# Varying a minibinder against a Streptomyces DUF2071 protein

The target was a DUF2071 domain-containing protein from Streptomyces. Its binding site comprised a largely nonpolar helix and the strands and loops around it.

Target sequence: MVAYGAEQRVRVPAVRARWLRQTFVHWPFRPEAVQALLPPELAVDEYDGAAWVGLTPFVMADVRPAGLPASVPGLPSFAETNLRTYARREDGRDGIWFLSIEVACPLMLAARAVGVPYHLGHLRVAGDGASVSYAGSRGARGVSYRLRVRPGDPLQPSERDVWLTSRWRAYTRRLGRLWETPVEHEPWPLAGAVVEVLEETLTTAAGLPAPLDGPVVHFSPGVEHVRLGASRTSSS

The starting binder had 77 residues, arranged as an N-terminal loop and two helices.

Starting sequence: DDDFFDEDDEGIKVKFTKEEMIIIFLILLIYLLVVNGALNEESIEIGIKLFKEFLEEYDENMPEYKKRERRRERRRR

Predicted starting complex, target first:
Amino acid sequence: MVAYGAEQRVRVPAVRARWLRQTFVHWPFRPEAVQALLPPELAVDEYDGAAWVGLTPFVMADVRPAGLPASVPGLPSFAETNLRTYARREDGRDGIWFLSIEVACPLMLAARAVGVPYHLGHLRVAGDGASVSYAGSRGARGVSYRLRVRPGDPLQPSERDVWLTSRWRAYTRRLGRLWETPVEHEPWPLAGAVVEVLEETLTTAAGLPAPLDGPVVHFSPGVEHVRLGASRTSSS
Amino acid sequence: DDDFFDEDDEGIKVKFTKEEMIIIFLILLIYLLVVNGALNEESIEIGIKLFKEFLEEYDENMPEYKKRERRRERRRR
Repeated sequence: MVAYGAEQRVRVPAVRARWLRQTFVHWPFRPEAVQALLPPELAVDEYDGAAWVGLTPFVMADVRPAGLPASVPGLPSFAETNLRTYARREDGRDGIWFLSIEVACPLMLAARAVGVPYHLGHLRVAGDGASVSYAGSRGARGVSYRLRVRPGDPLQPSERDVWLTSRWRAYTRRLGRLWETPVEHEPWPLAGAVVEVLEETLTTAAGLPAPLDGPVVHFSPGVEHVRLGASRTSSS
Repeated sequence: DDDFFDEDDEGIKVKFTKEEMIIIFLILLIYLLVVNGALNEESIEIGIKLFKEFLEEYDENMPEYKKRERRRERRRR
């Protein structure tokens, strides 16, 4: 069971940010196909017998390390696109596992120090009143995507909507250990969305087969109060 | 010719020189190692590896700016 609101407070954040104009494209996969991509400490999380992988492009805005003086502006806005899945530790704590993360800002590559798998690319996000368009590529690497969606009206999220969109921990692996980063933000304002264009090679590049079915798609105008805590290892 | 994108483009607009990016990157790298309790001898080697990766990926993945700069420098030379 996944909560629509944050499962913990991040009282002393390491990083603050805004996550804006986010589309969620989720596909179901056979659980064993996703499990093969997870570290040994994590079991794939399932909904209705499937594992789900999300492609989530958005605008990362006003990224601020804690302690940055108010007189110093945060980073300029930049595009980011995550390919992620959902997993659980042995003790049942669920969270996000990133298969890849595309980013337009080279400064974000510093987060590889804590195991976050950022790839630098050329990414764009643009709106046209009714639609939102996202695209990205990794220079000469051949990995790319194009996505255009038309958001619908705001909805009251179902149990599945919450399960797909609302996660309060991120997992990374570094130096043989699993690390947990706590996440706090307000609940996503959500809408469904119609896909107008979807072309991508990210799922294949990550080692995923064809999905079991077409995608489930949501849109959010975003969340303004993201707080990311310091990463902690659970091993002793 | 390509009408996939309209007027509103929220991709990154590069406002820093490569030298400024390097300095900010190193400050952020050190910050993240400190706040996550990971500043130690093992982290120095990892930090060097990550700095090299940053430089390589910056050069590989900033093609429009790099292509324009190379063309401008060829014309000056």

Every structure and every effect on binding described here came from computation rather than experiment.

Both binder helices lay against the target helix spanning Pro106 to Val114, while Phe4 and Phe5 of the binder loop rested on target strands around Ala135. Each candidate was built from the best design so far and compared with it. Mutation names always refer to the binder.

## Candidate 1: p.Asp6Lys

When introduced into this binder, p.Asp6Lys had no appreciable effect on predicted binding. Asp6, in the binder loop, had sat near the like-charged target Asp128, and lysine turned that pairing into a salt bridge. Opposite charges attract, but water can screen much of the benefit, which may have happened here. The mutation was not kept.

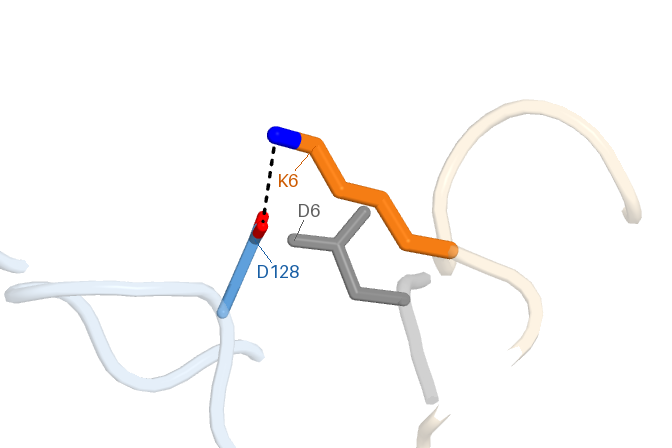
The p.Asp6Lys site, with the old side chain in gray, the new one in orange and target Asp128 in blue. In every panel, a dashed line is a polar contact in that particular model; a bond that most other predictions lack is treated as absent in the text.

## Candidate 2: p.Tyr31Asn and p.Ile46Asn

Should p.Tyr31Asn and p.Ile46Asn be made together, the prediction was that recognition would continue essentially unaltered. In the first helix, binder Asn31 kept tyrosine's hydrogen bond to the backbone of target Ala66 but lost its contacts with Ala14 and Pro65. Binder Leu28 now met that proline, perhaps compensating. In the second helix, position 46 lost its contact with target Leu175. Neither mutation was retained.

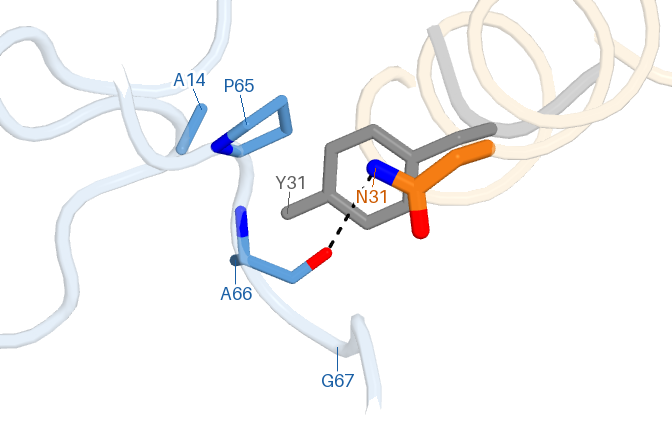
The p.Tyr31Asn site with target Ala14, Pro65, Ala66 and Gly67.

## Candidate 3: p.Glu10Trp

The p.Glu10Trp change seemed to do nothing for modelled binding. Glu10 in the binder loop had only grazed target Val125, and tryptophan found no lasting partner. A large ring offers little unless it has a surface to cover, and this one was set aside.

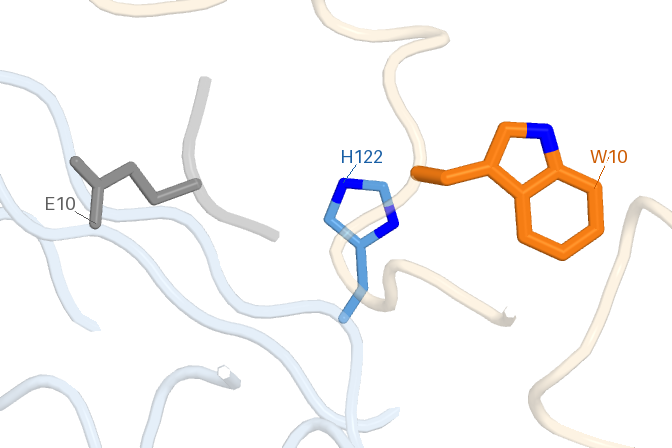
The p.Glu10Trp site with target His122, the old binder superimposed on the new pose.

## Candidate 4: p.Leu29Tyr

For p.Leu29Tyr, the model expected binding to fall. Leu29, in the binder's first helix, had lightly brushed target Ala110 and Ala113. Tyrosine pressed against Ala113, while binder Leu50 lost that same partner and binder Phe25 lost target Leu107. The bulkier ring may have crowded the fit around the target helix. Leucine stayed.

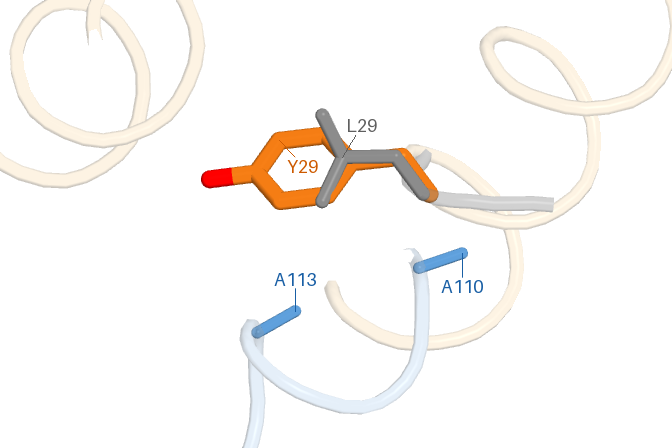
The p.Leu29Tyr site with target Ala110 and Ala113.

## Candidate 5: p.Glu57Gln

The computed call on p.Glu57Gln was no real difference. In the binder's second helix, glutamine still lay against target Leu109 but gave up glutamate's salt bridge to Arg112 and its hydrogen bond to the Leu120 backbone. Binder Glu53 also paired with that arginine, possibly making this charge dispensable. The mutation was not adopted.

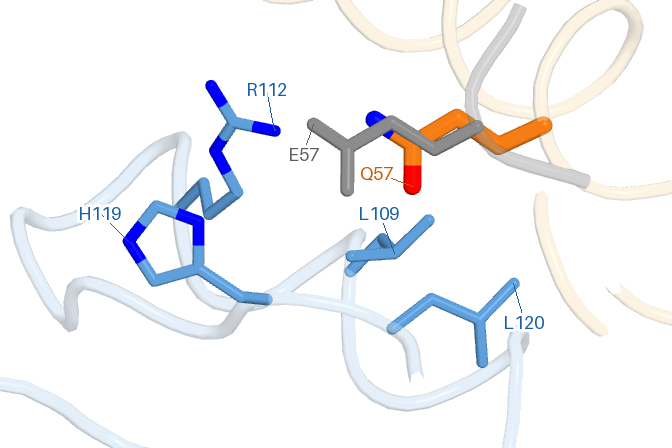
The p.Glu57Gln site with target Leu109, Arg112, His119 and Leu120.

## Candidate 6: p.Glu10Tyr

When introduced into the binder loop, p.Glu10Tyr left predicted binding about the same. Where glutamate had made only a glancing contact, tyrosine settled against target Val59, Ser77 and Val125, with main-chain hydrogen bonds to Ala79 and Val125. Binder Ile12 meanwhile came away from target Phe78, so the loop may have traded one foothold for another. Glutamate remained.

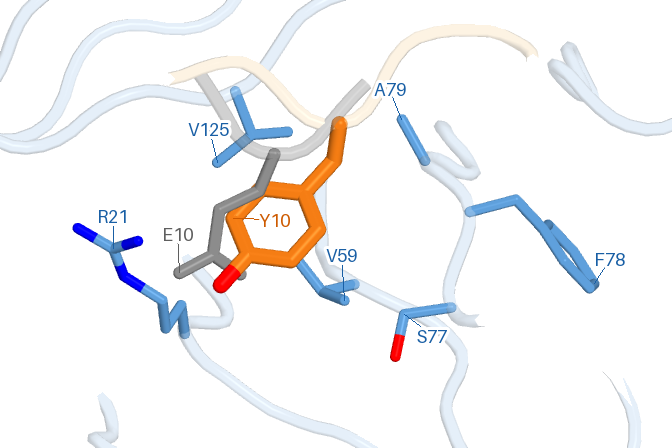
The p.Glu10Tyr site with target Arg21, Val59, Ser77, Phe78, Ala79 and Val125.

## Candidate 7: p.Asp8His

With p.Asp8His made, recognition of the target was expected to continue much as before. Neither residue at this loop position held a stable contact with the target, which fit the result. Binder Ile12 shifted from target Phe78 to His122 without evident benefit, and the mutation was dropped.

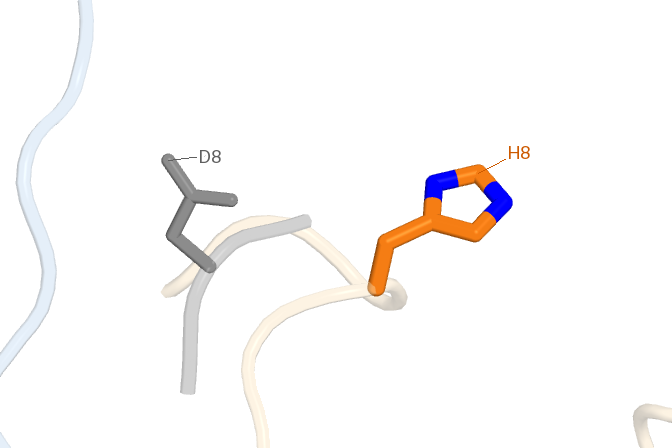
The p.Asp8His site, with the old binder overlaid on the new pose and no target residue near enough to draw.

## Candidate 8: p.Asp9Glu

The p.Asp9Glu change appeared to make no difference to computed binding. The longer acid preserved the binder loop's salt bridge to target Arg124 and leaned on Ala126 in place of the arginine. Either acid evidently reached the positive charge, and the starting sequence remained the best design so far.

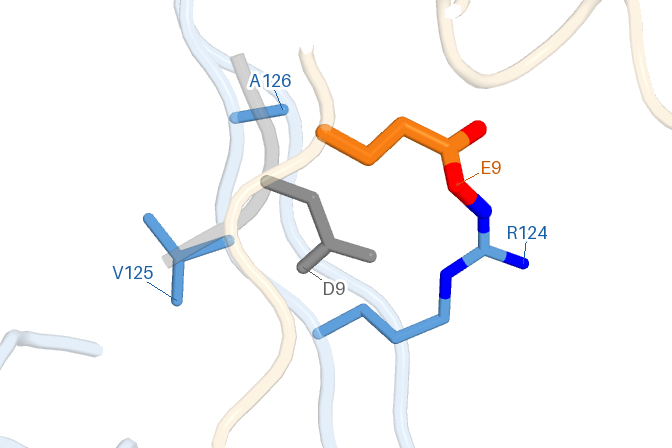
The p.Asp9Glu site with target Arg124, Val125 and Ala126.

## Candidate 9: p.Ile12Phe and p.Leu50Ile

For p.Ile12Phe with p.Leu50Ile, the model expected binding to rise. Ile12 in the binder loop had contacted only target Phe78, whereas phenylalanine also covered Ala104, Cys105 and Pro106. In the second helix, binder Ile50 kept leucine's partners, target Arg112 and Ala113. Binder Leu29 also settled onto target Ala110.

A broad ring spanning a mostly nonpolar patch was a plausible explanation, but neither mutation was tested alone, so the credit belonged to the pair. Both were carried forward.

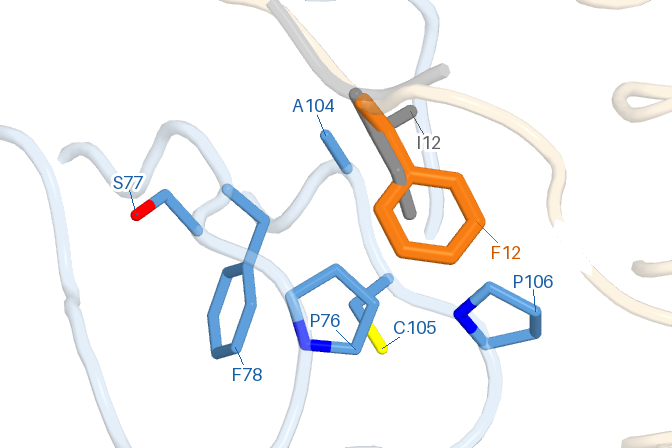
The p.Ile12Phe site with target Pro76, Ser77, Phe78, Ala104, Cys105 and Pro106.

## Candidate 10: p.Ile46Asp

The call on p.Ile46Asp was better predicted binding. In the binder's second helix, aspartate preserved isoleucine's contact with target Leu175 and added a salt bridge to Arg174. That arginine also met binder Ile50, although it now lay near the like-charged binder Lys49.

The similarly sized but neutral asparagine had brought no gain here, which suggested that charge mattered, though that earlier candidate differed at other positions too. The aspartate joined the best design so far.

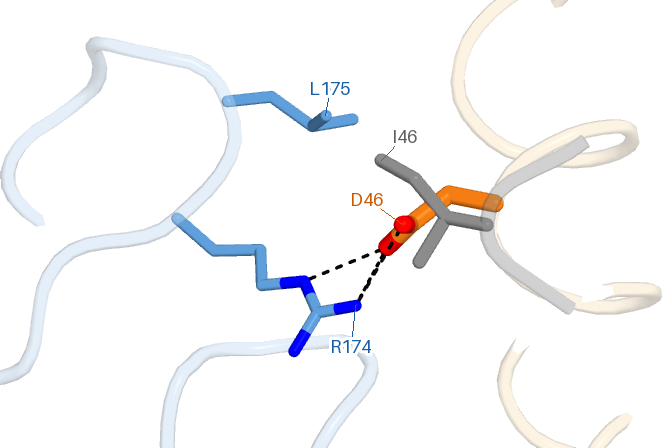
The p.Ile46Asp site with target Arg174 and Leu175.

## Candidate 11: p.Glu10Met

When introduced into the updated binder, p.Glu10Met had no clear effect on predicted binding. By this stage, Glu10 of the binder loop formed a salt bridge with target Arg21 and a main-chain hydrogen bond with Val125. Methionine exchanged these for nonpolar contacts with target Val59 and Val125, apparently an even trade. It was not kept.

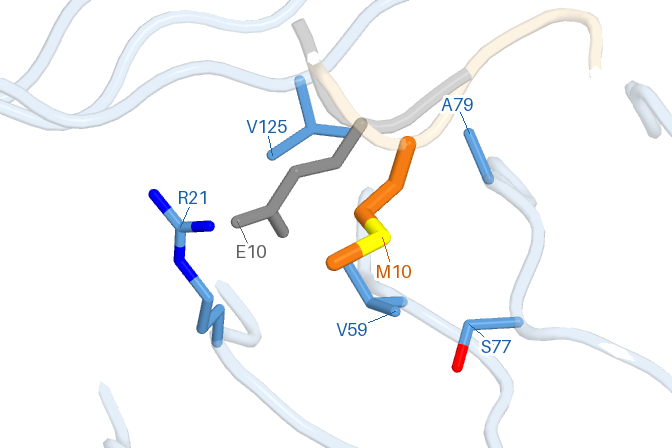
The p.Glu10Met site with target Arg21, Val59, Ser77, Ala79 and Val125.

## Candidate 12: p.Lys49Tyr and p.Tyr65His

Should p.Lys49Tyr and p.Tyr65His both be made in the second helix, recognition was predicted to stay level. Binder Tyr49 removed a positive charge beside target Arg174 but hardly reached that residue. Binder His65 lost tyrosine's contacts with target Gly121 and His122. Relief at one position might have offset loss at the other, or both might have mattered little. Neither was carried forward.

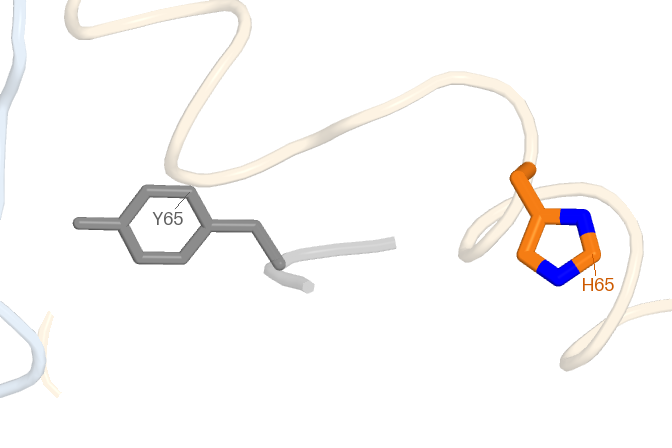
The p.Tyr65His site, with the old binder overlaid on the new pose and no target residue within drawing range.

## Candidate 13: p.Phe25Trp

The p.Phe25Trp change seemed neither to help nor to hurt modelled binding. In the binder's first helix, tryptophan covered target Leu107, Leu109 and Ala110 as phenylalanine had, and added a hydrogen bond to the Pro106 backbone. Other contacts appeared elsewhere, while binder Leu29 lost target Ala110. The contacts did not clearly explain the lack of gain, and phenylalanine stayed.

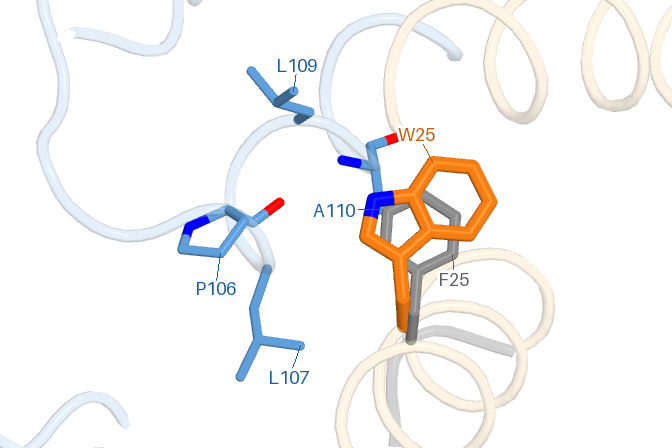
The p.Phe25Trp site with target Pro106, Leu107, Leu109 and Ala110.

## Candidate 14: p.Asp1Leu

For p.Asp1Leu, the model expected binding to hold. The binder's first residue had no persistent partner, and leucine merely skimmed target Arg124 and Ala135. Chain ends are often mobile, so the added nonpolar surface probably remained exposed. The mutation was left out.

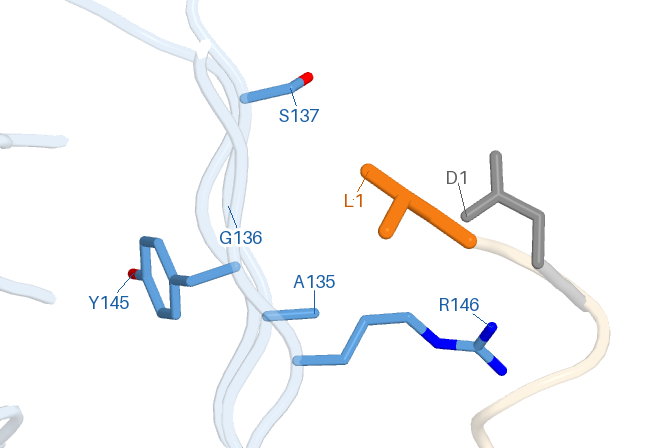
The p.Asp1Leu site with target Ala135, Gly136, Ser137, Tyr145 and Arg146.

## Candidate 15: p.Asn61Trp

The call on p.Asn61Trp was stronger computed binding. Asn61, in the binder's second helix, had touched target Leu120 and His122 and hydrogen-bonded to the histidine. Tryptophan kept those interactions, extended to target Pro106 and Gly121, and formed a hydrogen bond with the Gly121 backbone.

Its indole ring combines a wide nonpolar face with a hydrogen-bond donor, which probably suited this mixed surface. Although binder Tyr65 no longer rested on target His122, the candidate became the best design so far.

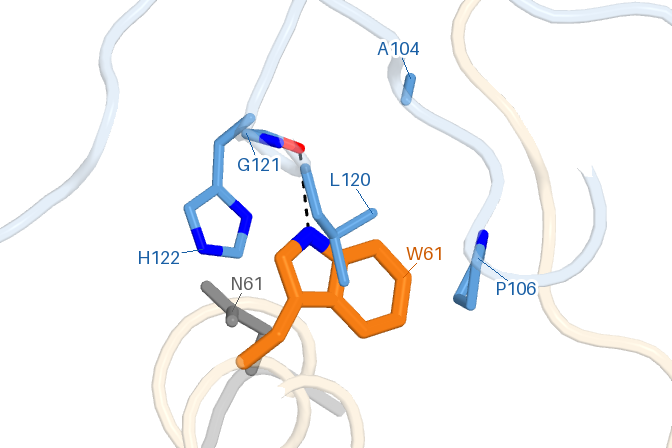
The p.Asn61Trp site with target Ala104, Pro106, Leu120, Gly121 and His122.

## Candidate 16: p.Asp9Glu and p.Tyr31Phe

When introduced together, p.Asp9Glu and p.Tyr31Phe had little effect on predicted binding. Glu9 in the binder loop again maintained the salt bridge to target Arg124. In the first helix, binder Phe31 lacked tyrosine's hydroxyl and lost the hydrogen bond to the target Ala14 backbone, but lay against Pro65 and Ala66. That bond again looked dispensable. Neither mutation was kept.

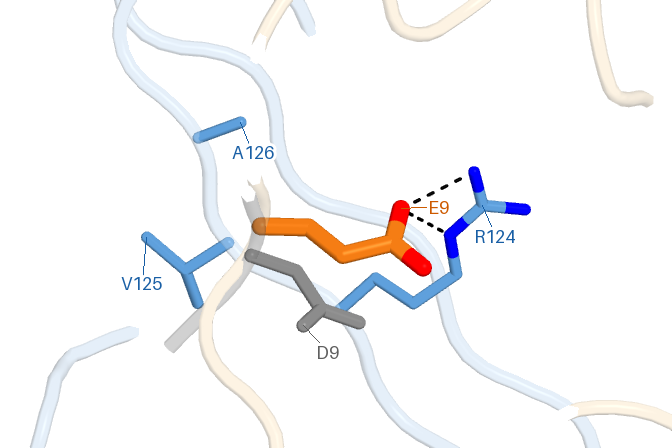
The p.Asp9Glu site in this candidate, with target Arg124, Val125 and Ala126.

## The design with p.Ile12Phe, p.Ile46Asp, p.Leu50Ile and p.Asn61Trp

Candidate 15, carrying these four mutations, was the best overall. Its predicted binding was far better than that of the starting design, and its interface was modelled with confidence.

Final sequence: DDDFFDEDDEGFKVKFTKEEMIIIFLILLIYLLVVNGALNEESIEDGIKIFKEFLEEYDEWMPEYKKRERRRERRRR

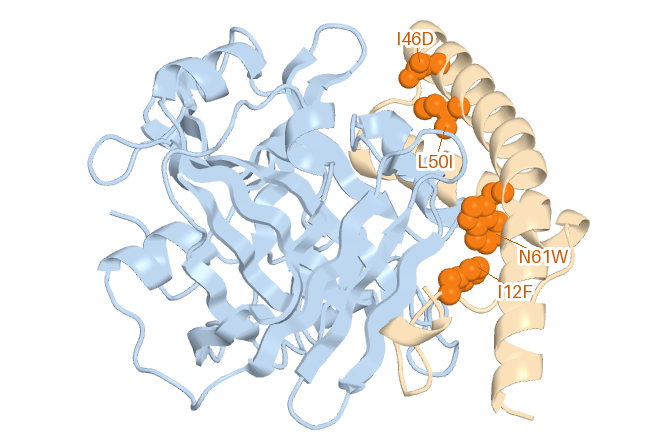
The whole final complex, with the target in pale blue, the binder in pale orange and side chains that differ from the start as orange spheres.

## What the predictions favored

The predictions favored a nonpolar face against the target helix, supplied by binder Met21, Ile24, Phe25, Leu29, Leu32 and Phe54, with Phe4 and Phe5 on the target strands. Most of these were never varied, so their importance was inferred from contacts.

The gains came around that face. They involved an aromatic ring at binder position 12 between target Phe78 and Pro106, tested only alongside binder Ile50; an aspartate at position 46 facing target Arg174; and a tryptophan at position 61 spanning target Pro106 and Leu120 to His122. Each kept its predecessor's partners, and those at 12, 46 and 61 added more. Binder acids at positions 9 and 53 complemented target Arg124 and Arg112, respectively.

Extra contacts alone were not enough, as binder positions 6, 10 and 25 showed, and changes at the loosely engaged positions 1 and 8 brought nothing. The substitution to avoid was tyrosine at binder position 29, where the predictions preferred the smaller leucine against the alanines of the target helix.